Scientist: The target is a DUF2513 domain-containing protein from Bacillaceae: MKRDMELIRNLLFIIEEQENDCQQLNIPSGYEKEVVVYHLKLLEQANYLENVIRYADNEAYIIRSSITWIGHEFLGSIRNDTNWSKIKGKFGTEINKIPIAVLSSVAIELSKQWAFSKLGLSSK

The starting design is a 65-residue minibinder: SLEEELFQLYVELYRRLKRAEEEGGEPVAEEEVNEALKLFRENGEEDFARLLKEQFEKYKAKLAQ

Colleague: Nothing here is measured; the structures and outcomes all come from a structure prediction model.

Scientist: Would Y14Q with F48Y count as an affinity-maturing change to the binder?

Colleague: Yes, it matures predicted affinity. On helix 3, Y48 still rests against target I63, and its added hydroxyl hydrogen-bonds to target R54. On helix 1, Q14 only grazes target Y61, where the tyrosine packed. Binder D47 and R50 also gain contact with target C22, though R50 loses a backbone hydrogen bond to target I63. The new bond from Y48 is a plausible cause, but the edits come together. Both enter the incumbent, the best design so far.

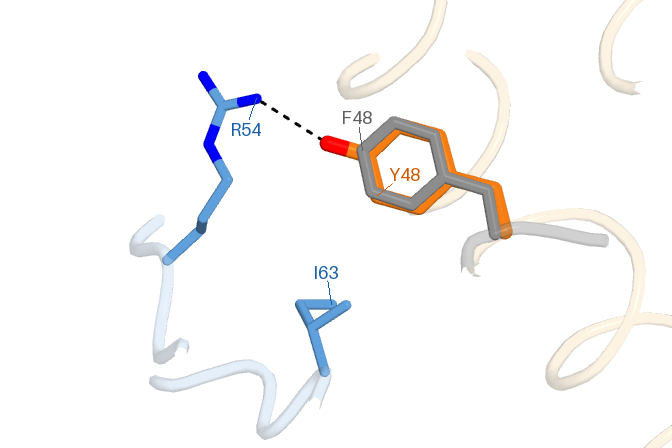
F48Y beside target R54 and I63, with the old side chain gray, the new one orange and target residues blue. These views use one predicted model apiece and draw its polar contacts as dashes; the description keeps to bonds found in a majority of the models.

Scientist: I need a binder at least as good as the incumbent. Does V11D with R50Y clear that bar?

Colleague: No, it is predicted to fall far short. V11 on helix 1 lies against target A56 and Y61, and R50 against target N20 and C22. The variant has no reliable placement on the target. Burying aspartate's charge in a nonpolar contact could be costly, though Y50 may share the blame.

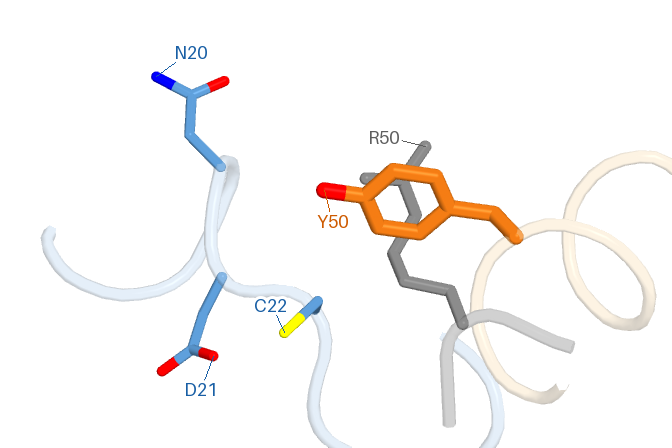
R50Y with target N20, D21 and C22.

Scientist: Suppose L13I and E54Q are introduced. What happens to binding?

Colleague: Probably little change, by the prediction. Position 13 on helix 1 has no lasting target contact with either side chain. On helix 3, Q54 keeps glutamate's hydrogen bond to the backbone of target Q24 and extends its packing to target Q23, so the charge seems dispensable. The incumbent stays.

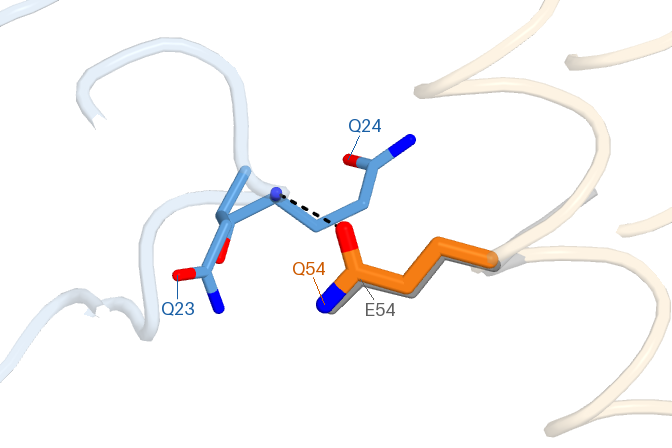
E54Q with target Q23 and Q24.

Scientist: How does binding shift, if at all, when E54Q is paired with Y10F?

Colleague: Predicted binding doesn't shift appreciably. Y10 on helix 1 only brushes target Q24, Y61 and I63, whereas F10, without the hydroxyl, settles against I63. Binder Q54 behaves as in the previous round. The closer contact brings no clear gain, and neither edit is kept.

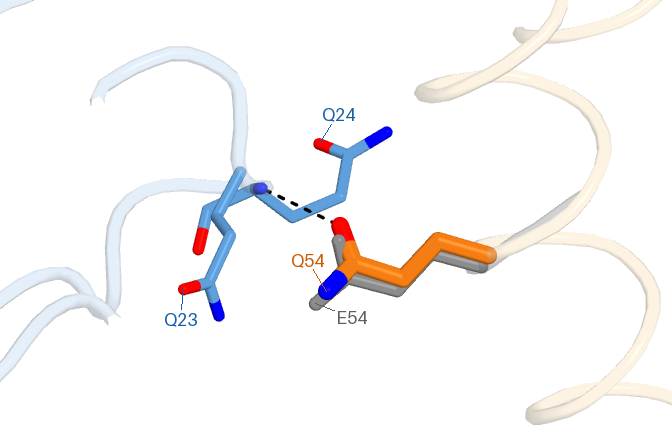
E54Q beside target Q23 and Q24.

Scientist: How would you characterise the impact of E4L, R50L and L51M on the bound state?

Colleague: The modelled bound state is greatly destabilised. Leucine cannot replace the salt bridge from E4 on helix 1 to target R54, and L50 gives up arginine's contacts with target N20 and C22. On helix 3, M51 holds target Q24 and I63 but loses leucine's packing against C22 and Q23. With both helices losing contacts, no single edit can be blamed.

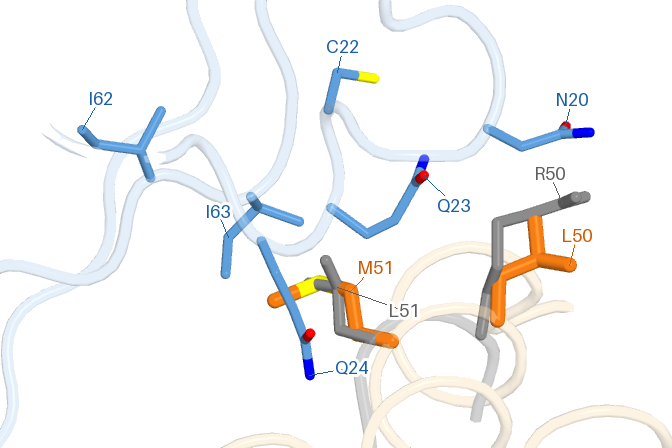
L51M and R50L with target N20, C22, Q23, Q24, I62 and I63.

Scientist: Would Y10F, R50S and E54Q together mature affinity?

Colleague: Yes, computed affinity improves, and all three join the incumbent. F10 packs against target Y61 and I63, while Q54 hydrogen-bonds to the backbone of target C22 as well as Q24. S50 merely skims target C22, where arginine packed. Since the other two edits were neutral as a pair, R50S makes the difference in this background. Perhaps the smaller side chain lets the target loop settle against binder Q54.

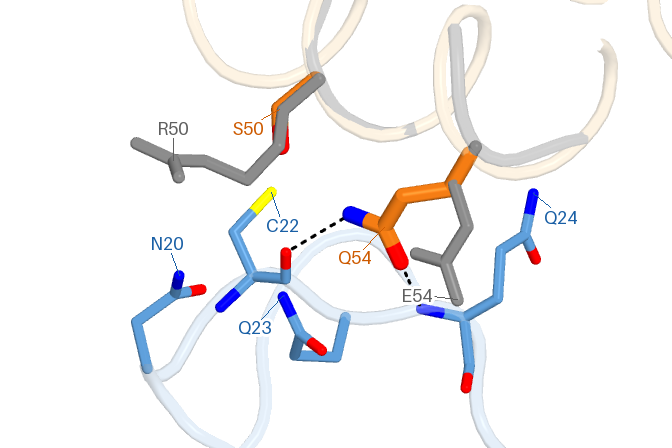
E54Q and R50S with target N20, C22, Q23 and Q24.

Scientist: Is a variant with F10V and D47Q at least as good as this incumbent?

Colleague: No, its prediction falls far below, with no dependable binding geometry. Valine has less reach than the ring spanning target Y61 and I63. D47 on helix 3 contacts target C22, I63 and R64, forming a salt bridge with the arginine that neutral glutamine cannot reproduce. Either loss could matter.

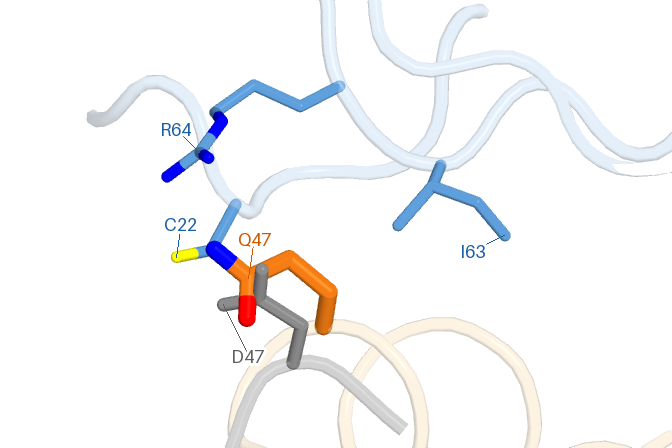
D47Q with target C22, I63 and R64.

Scientist: What would happen to binding with F7Q and V11Y?

Colleague: It is expected to weaken sharply. F7 on helix 1 lies across target strand residues R54, Y55, A56 and Y61, and V11 shares the last two. The variant cannot be placed with confidence. I suspect that glutamine lacks the broad nonpolar face needed, or that tyrosine crowds the space valine fits.

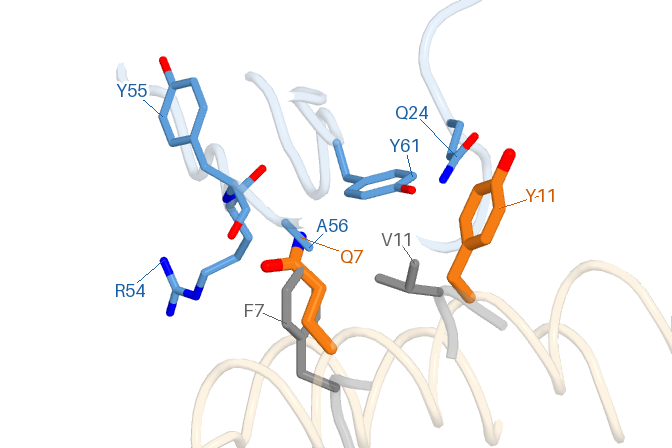
F7Q and V11Y with target Q24, R54, Y55, A56 and Y61.

Scientist: Which way, if any, does binding move with E3S, V11A and L51S?

Colleague: Steeply downward in the prediction, leaving no trustworthy pose. In the incumbent, E3 on helix 1 pairs with target R54, V11 covers target A56 and Y61, and L51 spans the target's C22 to Q24 loop and I63. All three side chains shrink, which probably strips away too much packing along with a charge pair.

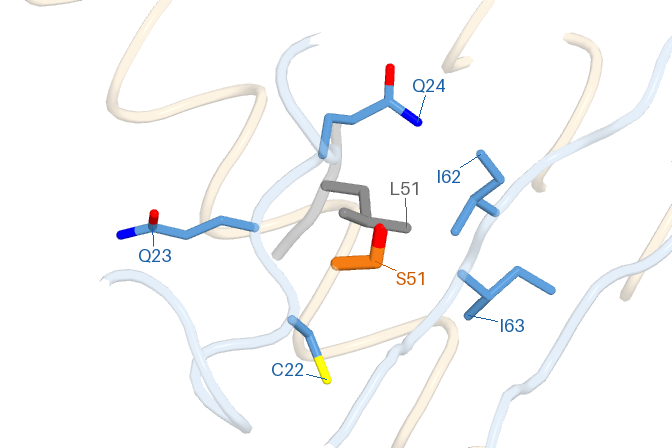
L51S with target C22, Q23, Q24, I62 and I63.

Scientist: What do R15Y, Q54T and Q55N do to the bound state?

Colleague: They strongly destabilise it in the model. R15 on helix 1 forms salt bridges with target D57 and E59 and hydrogen-bonds to target Y61 and the A56 backbone. Uncharged tyrosine keeps none of this. The shorter T54 loses the target loop, and binder L51 loses its backbone hydrogen bond to target Q24. N55 on helix 3 gains a hydrogen bond to that glutamine, apparently too little to compensate.

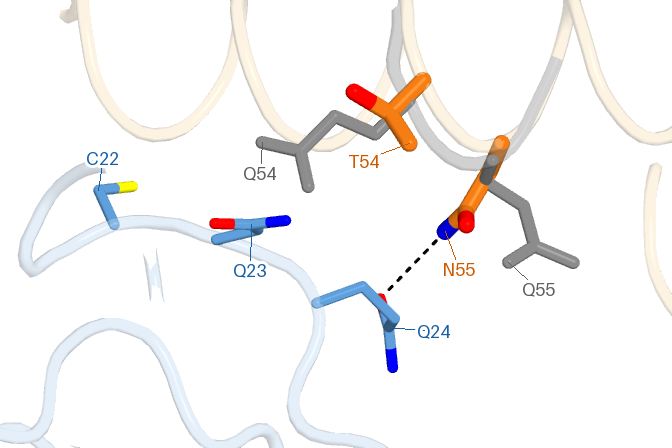
Q54T and Q55N with target C22, Q23 and Q24.

Scientist: Would you call E21Y with Q55M affinity-maturing?

Colleague: Yes, predicted affinity rises, and both edits are carried forward. The contacts don't explain why. Position 21 on helix 1 has no persistent target contact before or after, and M55 only grazes target Q24, as the glutamine did. An effect on the binder's own helices is possible, but that is conjecture.

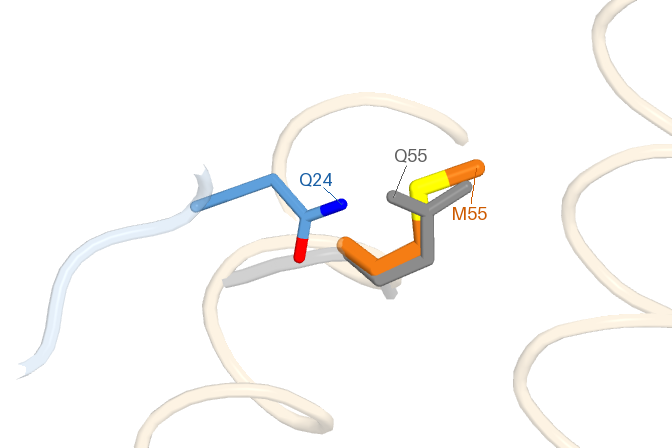
Q55M with target Q24.

Scientist: Does L13I with E30D at least match the new incumbent?

Colleague: No, it is predicted to fall short. Neither position 13 nor position 30, on helix 2, steadily touches the target in either form. L13I was tolerated in an earlier round, which casts some suspicion on aspartate, a poorer helix former than glutamate, but the background has changed since.

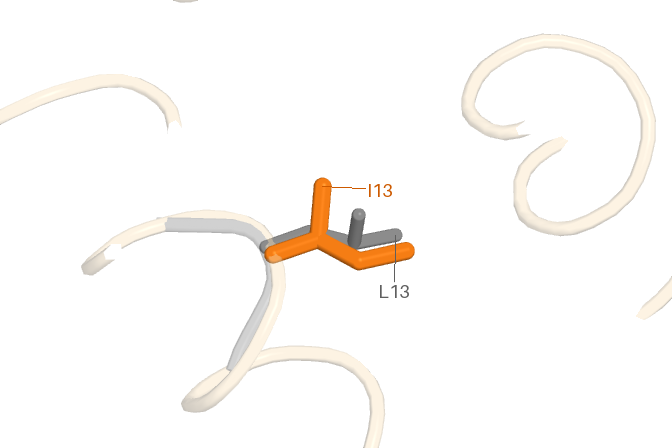
L13I, with no target residue close enough to be drawn.

Scientist: Suppose the binder takes E3L and Y48F. What follows for binding?

Colleague: It would probably weaken a great deal, the model suggests. L3 packs against target R54, which E3 by now only brushes. F48 keeps target I63 but has no hydroxyl to bond with R54, and binder E4 loses its salt bridge to that arginine too. I infer that target R54 prefers polar partners, though the edits aren't separated.

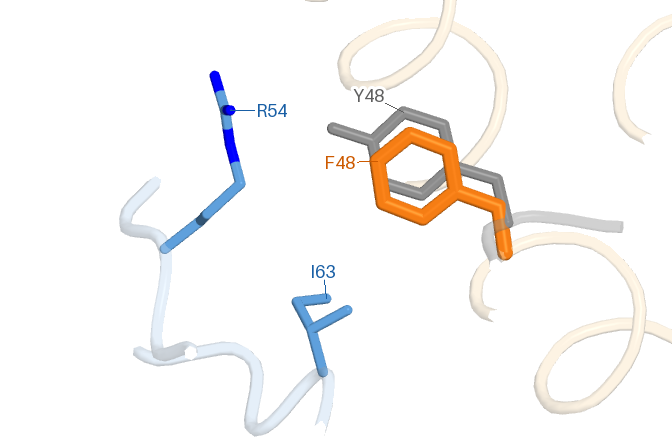
Y48F with target R54 and I63.

Scientist: Can you tell me whether binding shifts with E12Y and K38R?

Colleague: Computed binding stays about level. Position 12 on helix 1 and position 38 on helix 2 make no sustained contact with the target, old or new, which may be why even trading an acid for a ring is tolerated. Neither edit is adopted.

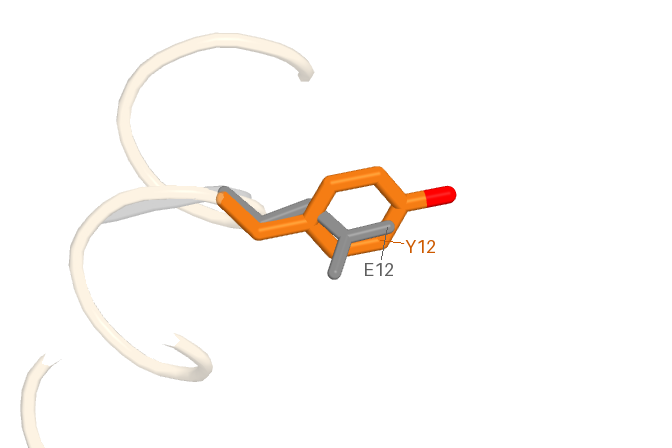
E12Y, with no target residue near enough to show.

Scientist: How does the bound state respond to E4D, F7H and D47E?

Colleague: It is heavily destabilised in the prediction, and no convincing pose remains. The acid swaps preserve charge but alter reach, which could misalign the salt bridges to target R54 and R64. Histidine also offers a smaller, more polar ring to the target strands beneath binder F7. Each looks conservative, yet the combination is not tolerated.

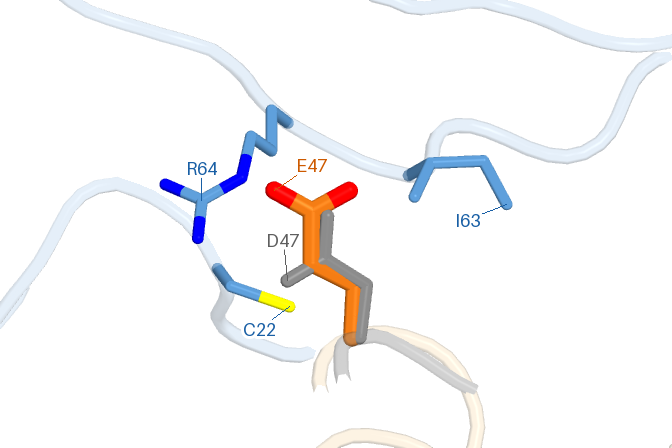
D47E with target C22, I63 and R64, the variant laid onto the earlier design's pose.

Scientist: Do F7I, R15M and L51R amount to affinity maturation?

Colleague: No, they severely erode predicted affinity. The variant's position is uncertain, so I can only reason from the old contacts. Isoleucine lacks F7's flat face, methionine cannot pair with target D57 and E59, and arginine brings a charge to where L51 meets target C22, Q23 and I63.

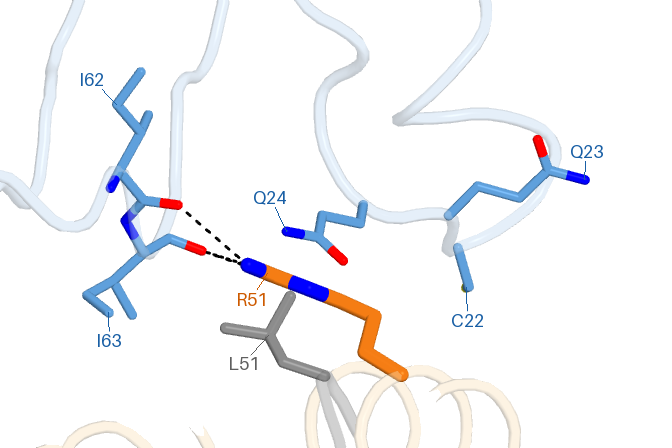
L51R with target C22, Q23, Q24, I62 and I63.

Scientist: With the incumbent as the bar, does F10A plus D47W clear it?

Colleague: No, it misses widely in the model, which finds no credible docking arrangement. Alanine removes the ring lying against target Y61 and I63. Tryptophan removes the charge that pairs with target R64 and may be too bulky beside target C22 and I63.

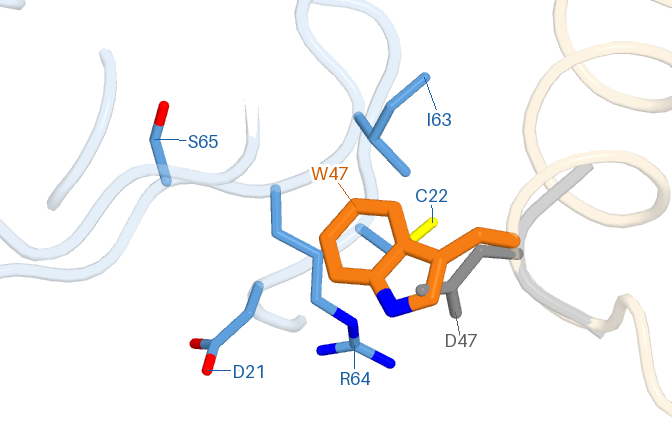
D47W with target D21, C22, I63, R64 and S65, the variant overlaid on the earlier design's pose.

Scientist: If Q8W, R15L and M55V go in, what becomes of binding?

Colleague: It is predicted to weaken greatly. W8 on helix 1 packs against target A56, which glutamine hardly reached. But L15 replaces arginine's salt bridges and hydrogen bonds with a faint touch on target Y61, and V55 loses its light contact with target Q24. Binder D47 and L51 also lose target C22. The added packing seems a poor exchange for all that.

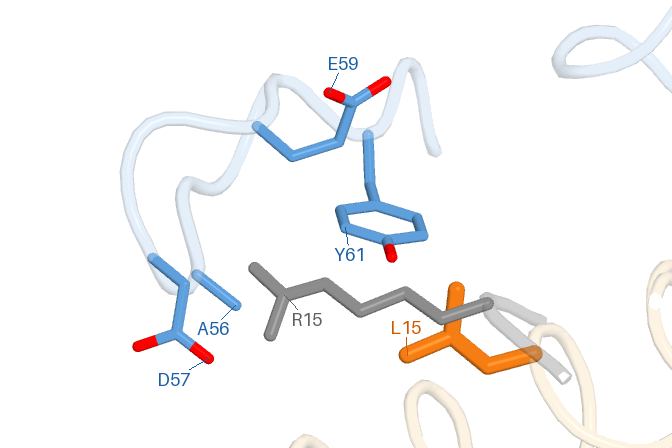
R15L with target A56, D57, E59 and Y61.

Scientist: Is there any shift in binding with E3D and L51F?

Colleague: Modelled binding shifts far downward. D3 gains a salt bridge to target R54, and F51 adds target Q24 to leucine's contacts. Elsewhere, however, binder F10 loses target Y61, binder R15 loses its bond to the target A56 backbone, and binder D47 loses target I63. The larger ring may wedge the surfaces out of register, although it isn't tested alone.

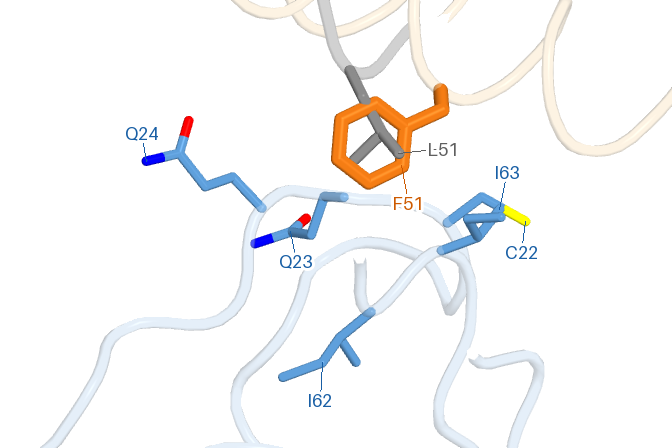
L51F with target C22, Q23, Q24, I62 and I63.

Scientist: Which design comes out best overall?

Colleague: The incumbent carrying Y10F, Y14Q, E21Y, F48Y, R50S, E54Q and Q55M. It is predicted to be far better than the start, with a confidently modelled interface. Its sequence is: SLEEELFQLFVELQRRLKRAYEEGGEPVAEEEVNEALKLFRENGEEDYASLLKQMFEKYKAKLAQ

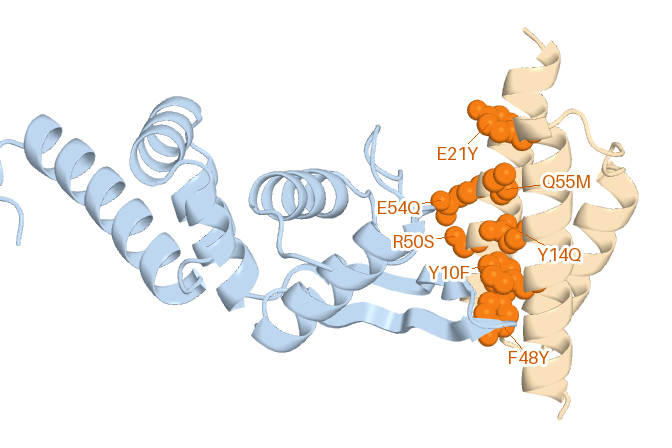
The whole final complex, with the target pale blue, the binder pale orange and side chains that differ from the start as orange spheres.

Scientist: So what does this target want from a binder?

Colleague: The predictions favor a closely fitted nonpolar centre. Helix 1 supplies aromatic F7 and F10 and compact V11 over the target strands around A56, Y61 and I63. Helix 3 supplies L51, a medium aliphatic side chain between target I63 and the C22 loop.

Around that centre they favor matched polar partners: binder R15 for target D57 and E59, binder E4 and the Y48 hydroxyl for target R54, and binder D47 for target R64. The loop's backbone suits binder Q54, accompanied by a small serine at 50.

They argue against shrinking, enlarging or charging the central side chains, and against giving up those polar partners for extra packing. Most of this rests on combined edits, so the overall pattern is firmer than the verdict on any one position.